The target is a DUF1048 domain-containing protein from Paenibacillus.

Target sequence: MSINDIIVGKKKWRAHVSRVKALPQDYQIVYKEIQKYLFKVGTVELTDWTGLLSGIIDLFEEGAVLGKGVFEVTGSDVAAFCDDLIKDSNT

Starting nanobody (VHH), numbered sequentially like the target: EVQLVESGGGLVQPGGSLRLSCVGSGRYRFLGTMGWYRQAPGQEPEFLARISRLDVTEYADSVKGRFTISRDLAKSTVYLQMDYLKPEDTAVYYCNAYLSYRGRDAWGQGTQVTVSS

Backbone model:
Amino acid sequence: MSINDIIVGKKKWRAHVSRVKALPQDYQIVYKEIQKYLFKVGTVELTDWTGLLSGIIDLFEEGAVLGKGVFEVTGSDVAAFCDDLIKDSNT
Amino acid sequence: EVQLVESGGGLVQPGGSLRLSCVGSGRYRFLGTMGWYRQAPGQEPEFLARISRLDVTEYADSVKGRFTISRDLAKSTVYLQMDYLKPEDTAVYYCNAYLSYRGRDAWGQGTQVTVSS
């Protein structure tokens, strides 16, 4: 692991945190639950998790701009939403 | 590693219809925006339509009212329904996917559409 890899990892993490903090509060709560769920049930390389989380943030930003509540984006069963994403990423 | 394969092109008479399909594989391909472009020989690529995972659509003015984009997430497929086709619609049609974390598009290899009397 190079010094550049550590710096890039910290920079990507801070960018994700900043984007999530700009979302409405309901989205922030669900995003944190998604992180917990993915850690518990999913085993992916760090780069794949960064890609999945970036995609979820993109989706949440679009939903927020459209004035949707977070469950209109994920559905009421957030675990099912995550399971579908994991299924798509493993096919 | 996102892979896109187009199908449904062919030869059609003016006024006819075709439905293009784009089957996608790879990680997270449908979290981003999917779309269709076309390119005729000697021309720049032309945007036609795009659809987000939340079914937000956008169309180029040149095809609005004639082309319809849709997706079927269960089949990992994005469609372009093309109606009232004209000779100027003759081109290679490309499916694309944009994933913001990569900062670039993924492209299929294209399918030929020829509108000729």
């Amino acid at each position: 692991m190079s010094i550049n890899d550590i710096i890039v990892g910290k920079k990507k993490w801070r960018a994700h945190v900043s984007r999530v903090k700009a979302l409405p509060q309901d989205y922030q709560i669900v995003y944190k639950e998604i992180q917990k769920y993915l850690f518990k049930v999913g085993t992916v390389e760090l780069t794949d998790w960064t890609g999945l989380l970036s995609g979820i943030i993109d989706l949440f930003e679009e939903g927020a701009v459209l004035g949707k509540g977070v469950f209109e984006v994920t559905g009421s069963d957030v675990a099912a939403f995550c399971d579908d994403l994991i299924k798509d990423s493993n096919t | 590693e996102v892979q896109l394969v187009e199908s449904g092109g062919g030869l059609v008479q003016p006024g006819g219809s075709l439905r293009l399909s784009c089957v996608g594989s790879g990680r997270y391909r449908f979290l981003g925006t999917m779309g269709w472009y076309r390119q005729a020989p000697g021309q720049e690529p032309e945007f036609l339509a795009r659809i987000s995972r939340l079914d937000v659509t956008e169309y180029a003015d040149s095809v609005k009212g004639r082309f319809t984009i849709s997706r079927d997430l269960a089949k990992s497929t994005v469609y372009l329904q093309m109606d009232y086709l004209k000779p100027e619609d003759t081109a290679v049609y490309y499916c694309n996917a944009y994933l913001s974390y990569r900062g670039r598009d993924a492209w299929g290899q294209g399918t030929q559409v020829t509108v000729s009397s």

All structures and outcomes described here are computed predictions rather than laboratory measurements.

## Mutant 1: Y28K

Y28K replaces an aromatic residue in the binder's CDR1 with a flexible, positively charged one. The starting design has no reliable docked position, so Y28 has no assignable partners. The mutant underperforms in silico and is dropped. Its placement is also uncertain, leaving no contacts to explain the result.

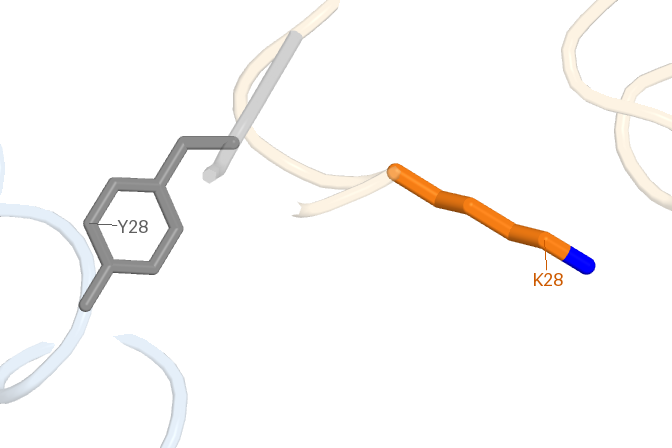
Y28K, with the old binder laid onto the new pose and no target residue near enough to draw; close-ups show old side chains in gray, new ones in orange and target residues in blue. The close-ups each come from a single predicted structure, whose polar contacts are dashed; some don't hold up in repeat predictions, and the text doesn't count them.

## Mutant 2: R53Y+L54A

In CDR2, R53Y+L54A trades a charged side chain for a ring and shortens the neighboring leucine, neither of which has known partners yet. The pair comes out behind in the prediction. The binder still lacks a dependable pose, and the starting sequence remains the working design.

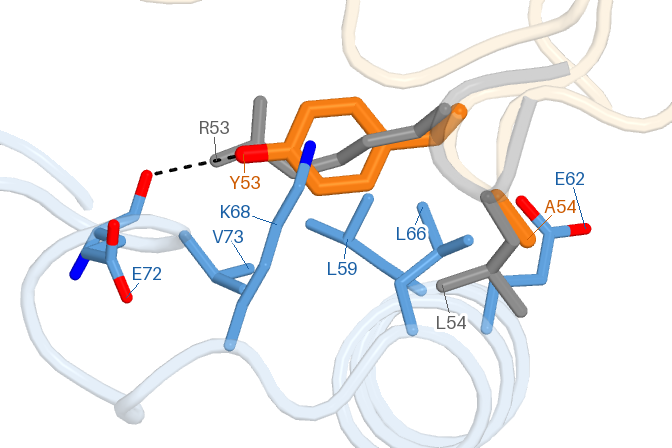
R53Y+L54A, with the old binder laid onto the new pose, near target L59, E62, L66 and V73.

## Mutant 3: Y101F+R102L

Y101F+R102L removes a hydroxyl and a positive charge from CDR3, where no contacts can yet be assigned. Predicted binding is stronger, and this becomes the working design. The binder now docks in a defined way, with F101 resting against target G51, S54 and G55, while L102 makes no consistent contact. Glycines leave an exposed patch of helix that plausibly suits a nonpolar ring, although the credit cannot be split between the mutations.

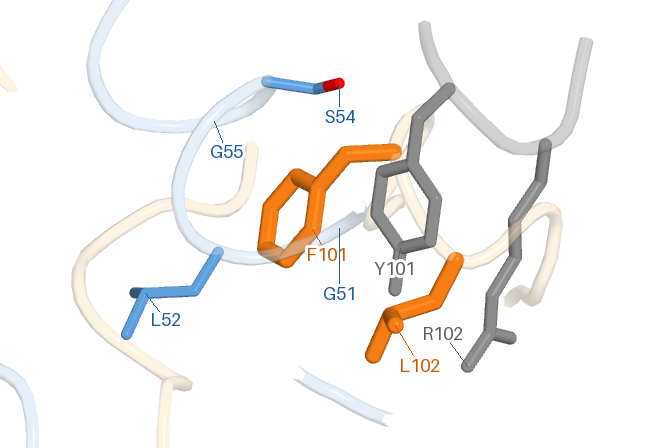
Y101F+R102L beside target G51, L52, S54 and G55.

## Mutant 4: R27E+R29S

R27E+R29S alters two CDR1 arginines: R27 grazes target T43, I86 and D88, and R29 grazes target D88, S89 and T91. The mutant falls far behind in the prediction and is discarded. It no longer docks reliably. Removing positive charge and adding a carboxylate near target D88 may be unfavorable, particularly on a target that is acidic overall.

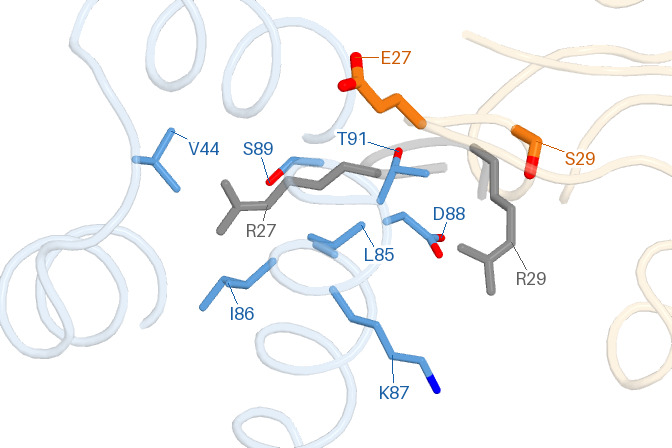
R27E+R29S near target V44 and the stretch from L85 to S89.

## Mutant 5: D105Q

D105Q neutralizes a CDR3 aspartate that has no persistent contact with the target. It underperforms the working design in silico, and D105 stays. The pose becomes uncertain, which direct contacts cannot explain; the aspartate may help shape the binder's own loop.

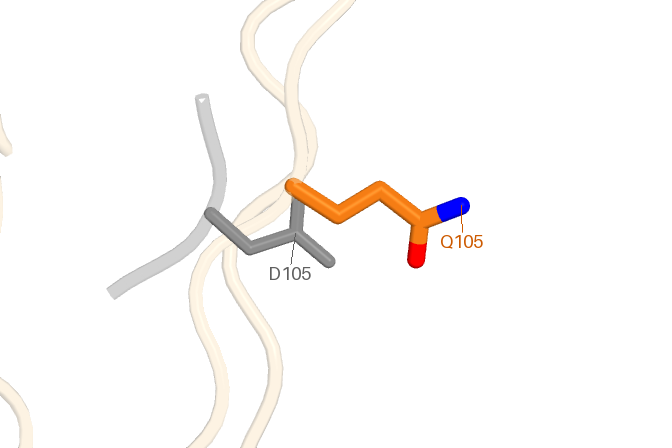
D105Q, with no target residue close enough to draw.

## Mutant 6: Y28W

Y28W enlarges the CDR1 ring that lies against target D48 and L52. Predicted binding is weaker, so the tyrosine is retained. W28 touches the same residues, and the contacts offer no clear cause. Since lysine also fares worse here, the size and hydroxyl of tyrosine may suit the site particularly well.

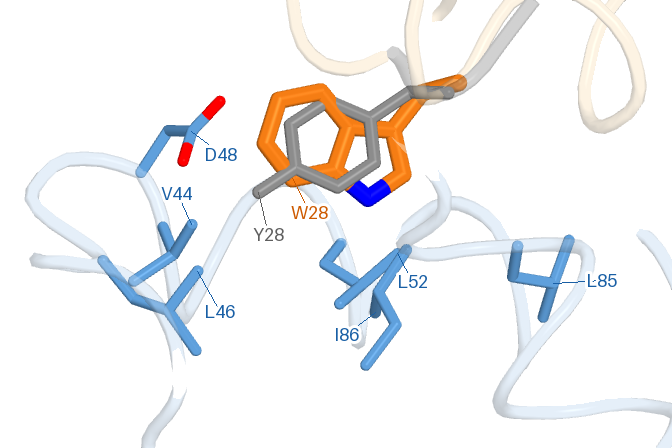
Y28W among target V44, L46, D48, L52, L85 and I86.

## Mutant 7: G26D+R53V

G26D+R53V changes a CDR1 glycine that brushes target S89 and a CDR2 arginine that leans on target L59. This mutant underperforms by a wide margin in silico and is set aside. No dependable pose remains. Valine may be too short to replace the arginine's long aliphatic stem, or aspartate may disturb CDR1; the pairing does not distinguish these explanations.

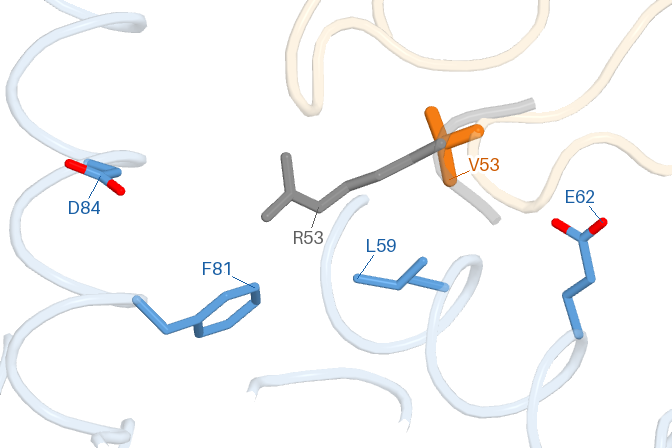
R53V near target L59, E62, F81 and D84.

## Mutant 8: G26M

G26M alone places a long, nonpolar side chain where the binder's glycine skims target S89. It comes out behind in the prediction, leaving the working design unchanged. The mutant cannot be docked with confidence. Glycine permits backbone angles that other residues resist, and CDR1 may need that freedom.

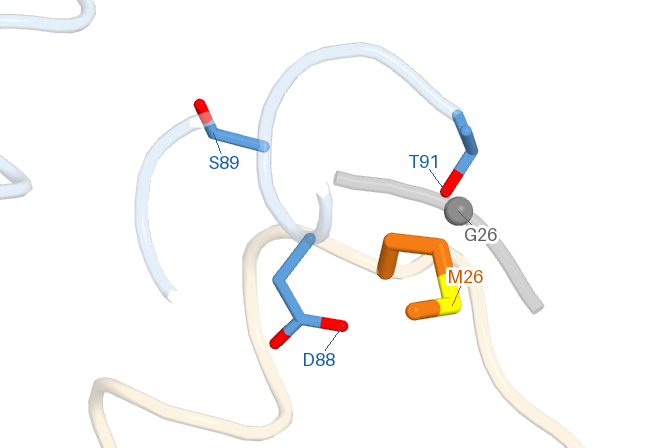
G26M near target D88, S89 and T91.

## Mutant 9: G32A+D55G

G32A+D55G adds a methyl group in CDR1 and removes a carboxylate from CDR2, at positions with no steady hold on the target. The mutant outperforms in silico, and both mutations enter the working design. Neither new residue makes a lasting contact, and binder R29 now lies near the like-charged target K87, so the contacts do not explain the gain. Altered loop conformations or reduced repulsion from the acidic target are possible causes.

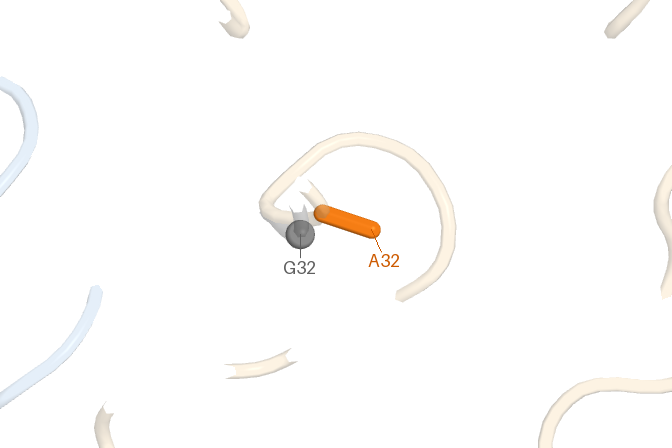
G32A, with no target residue close enough to draw.

## Mutant 10: G26L+V56I

G26L+V56I enlarges two binder residues: G26, now lightly touching target K87 and D88, and V56, which sits against target L66. Predicted binding weakens, and neither mutation is kept. I56 still meets target L66, and L26 grazes target D88. However, binder R27 loses its hydrogen bond to the target T43 backbone and its packing on I86, while binder Y28 loses its backbone hydrogen bond with target L85. These losses lie next to position 26, suggesting that leucine displaces CDR1, though V56I may contribute.

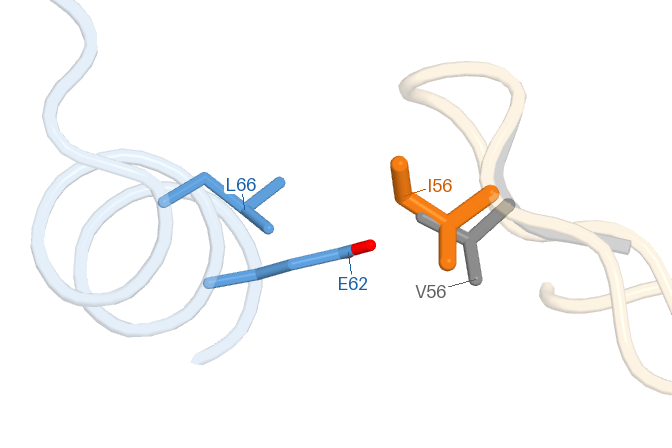
V56I beside target E62 and L66.

## Mutant 11: L31I+V56D

L31I+V56D changes the branching of a CDR1 leucine nestled against target G55, L59 and L85, and puts a charge in place of the valine on target L66. The prediction puts this mutant far behind, so it is dropped. Its docking is unreliable. Aspartate is probably a poor partner for target L66, especially with E62 nearby, and isoleucine may also fit less well than leucine.

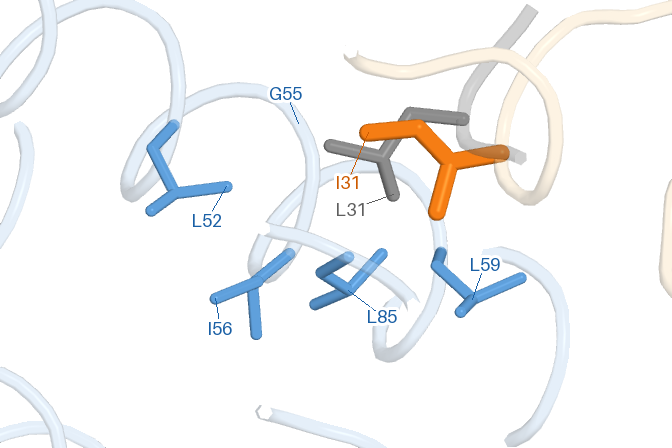
L31I among target L52, G55, I56, L59 and L85.

## Mutant 12: R53K+F101V

R53K+F101V keeps the charge of the binder residue lying on target L59 and shrinks the ring covering target G51, S54 and G55. It underperforms in silico and is not carried forward. K53 still reaches target L59, but V101 touches only target G51. Reduced coverage of the helix is a likely cause, although the lysine is not tested separately.

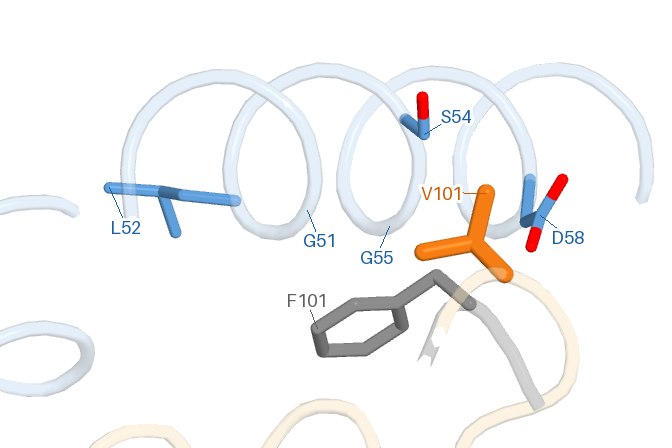
F101V beside target G51, L52, S54, G55 and D58.

## Mutant 13: G26A+S100V

G26A+S100V modifies the CDR1 glycine bordering target K87 and D88, together with a CDR3 serine in slight contact with target D58. Predicted binding is much weaker, and the working design stands. The model no longer settles on a pose. Even alanine may constrain position 26, while valine would replace a hydroxyl with nonpolar bulk beside a target carboxylate; either could be responsible.

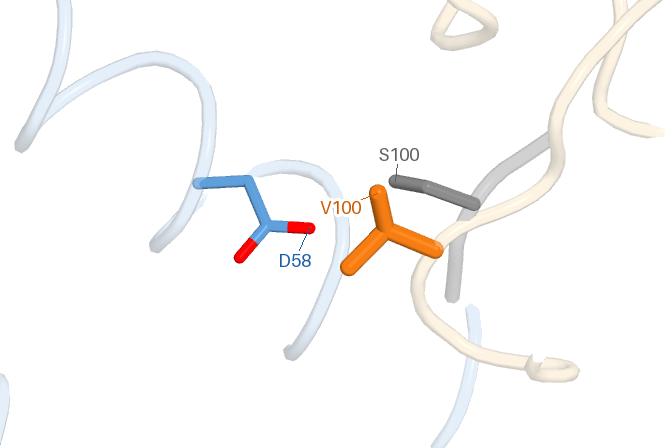
S100V beside target D58.

## Mutant 14: Y98D

Y98D replaces a CDR3 aromatic residue that makes no sustained target contact with a short, acidic one. The mutant comes out far ahead in the prediction and becomes the working design. D98 has no steady target partner either. Binder Y28 even loses a hydrogen bond to target D48, and binder F101 loses its packing on target G51 and S54. The contacts therefore do not account for the improvement, which may arise from a change in how CDR3 folds.

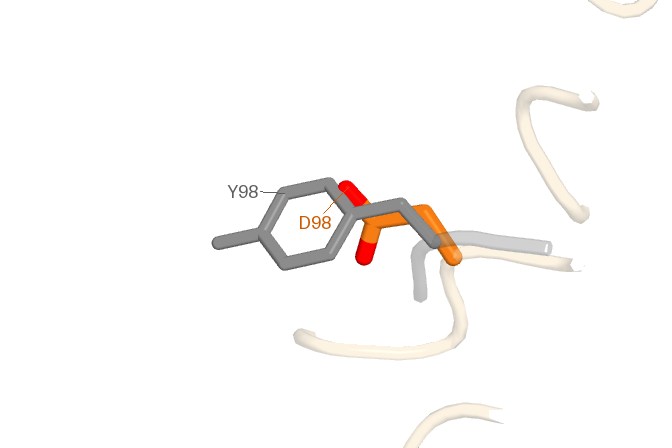
Y98D, with no target residue close enough to draw.

## Mutant 15: G26R

G26R introduces a long, basic side chain where the binder's glycine just reaches target K87 and S89. It underperforms markedly in silico, and glycine is retained. New contacts nevertheless appear: R26 rests on target N90, binder R27 packs on target D88 and forms a backbone hydrogen bond with K87, and binder Y28 regains its hydrogen bond to target D48. Meanwhile, binder R53 loses contact with target F81. The added contacts may come at the cost of a strained loop and poorer seating elsewhere.

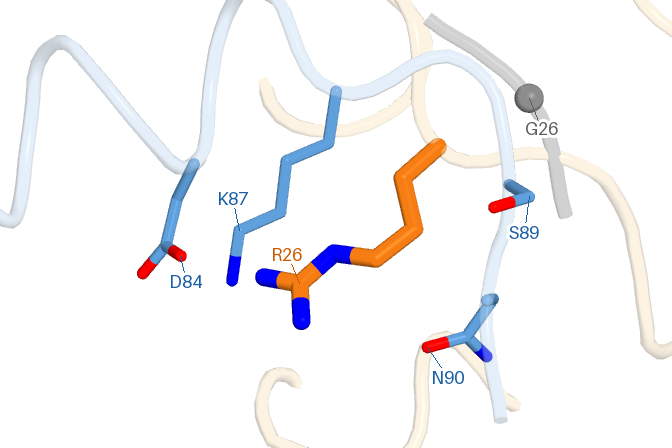
G26R near target D84, K87, S89 and N90.

## Mutant 16: L31Y

L31Y puts a larger, hydroxyl-bearing ring at the CDR1 position that packs against target G55, L59 and L85. Predicted binding is far weaker, so L31 stays. Y31 keeps those partners, adds packing on target I56 and hydrogen-bonds to the backbone of target G55 and I56, but binder Y28 no longer packs on target D48. The ring probably crowds a leucine-sized site, and new hydrogen bonds to an already bonded helix backbone may offer little compensation.

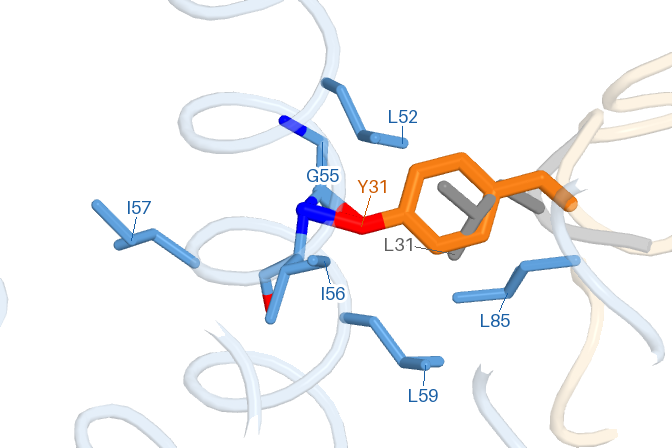
L31Y among target L52, G55, I56, I57, L59 and L85.

## Mutant 17: G26H+L54R

G26H+L54R replaces the glycine at the edge of target K87 and S89, and the CDR2 leucine seated among target L59, E62, L66 and V73. The pair lands far behind in the prediction and is discarded. No reliable pose survives. Despite the nearby target E62, arginine would bring charge into a largely hydrophobic patch, while histidine may restrict CDR1; their effects cannot be separated.

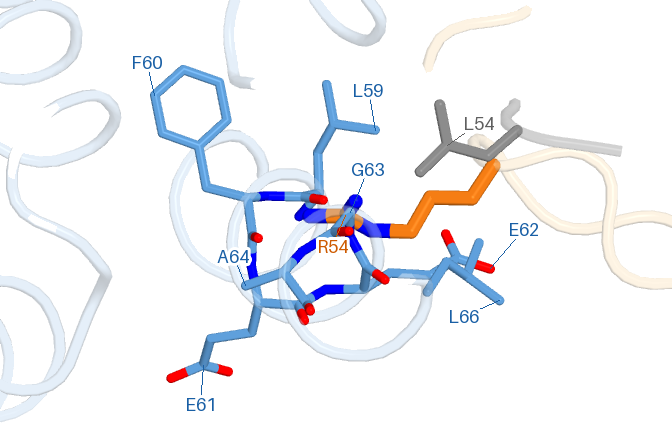
L54R, with the mutant laid onto the earlier design's pose, near target L59, E62, G63 and L66.

## Final design and target preferences

The best design is mutant 14, carrying G32A+D55G+Y98D+Y101F+R102L. It far outperforms the starting nanobody in silico and has a confidently predicted interface.

Final sequence: EVQLVESGGGLVQPGGSLRLSCVGSGRYRFLATMGWYRQAPGQEPEFLARISRLGVTEYADSVKGRFTISRDLAKSTVYLQMDYLKPEDTAVYYCNADLSFLGRDAWGQGTQVTVSS

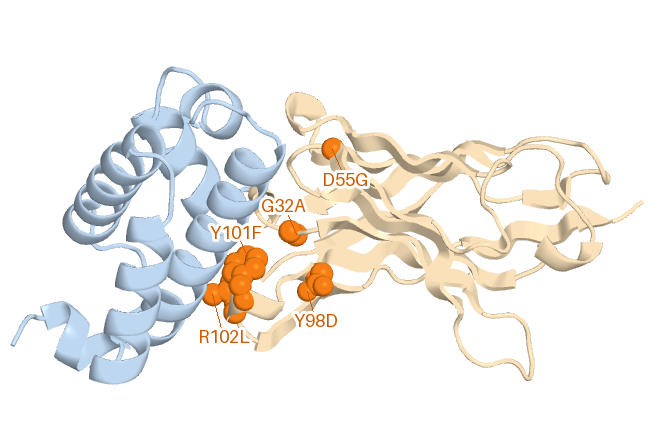
The whole final complex, with the target in pale blue, the binder in pale orange and side chains that differ from the start as orange spheres.

The predictions favor nonpolar side chains of matching size against the target's helices. Binder L31 covers target G55, L59 and L85, binder L54 fills the patch formed by target L59, E62, L66 and V73, and binder V56 meets target L66. The long side chain of binder R53 lies on target L59 and F81. Aromatic binder residues extend this surface: Y28 on target D48 and L52, F30 on target D84, and F101 on target G55. Binder L102 adds packing against target D48 and G51.

Polar contacts complete the modelled interface. Binder R27 hydrogen-bonds to the backbone of target T43 and I86, and the backbone of binder Y28 pairs with that of target L85. Binder S52 hydrogen-bonds to target E62, and binder R104 forms a salt bridge with target D48.

The predictions also favor binder G26, since every mutant replacing it falls behind, along with D98, D105 and the A32 and G55 pair, whose effects appear indirect. They argue against larger rings at binder positions 28 and 31. With less certainty, because the mutations come in pairs, they disfavor charge at binder positions 54 and 56, short side chains at 53 and 101, and loss of the CDR1 arginines. Added contacts alone do not ensure stronger predicted binding to this target.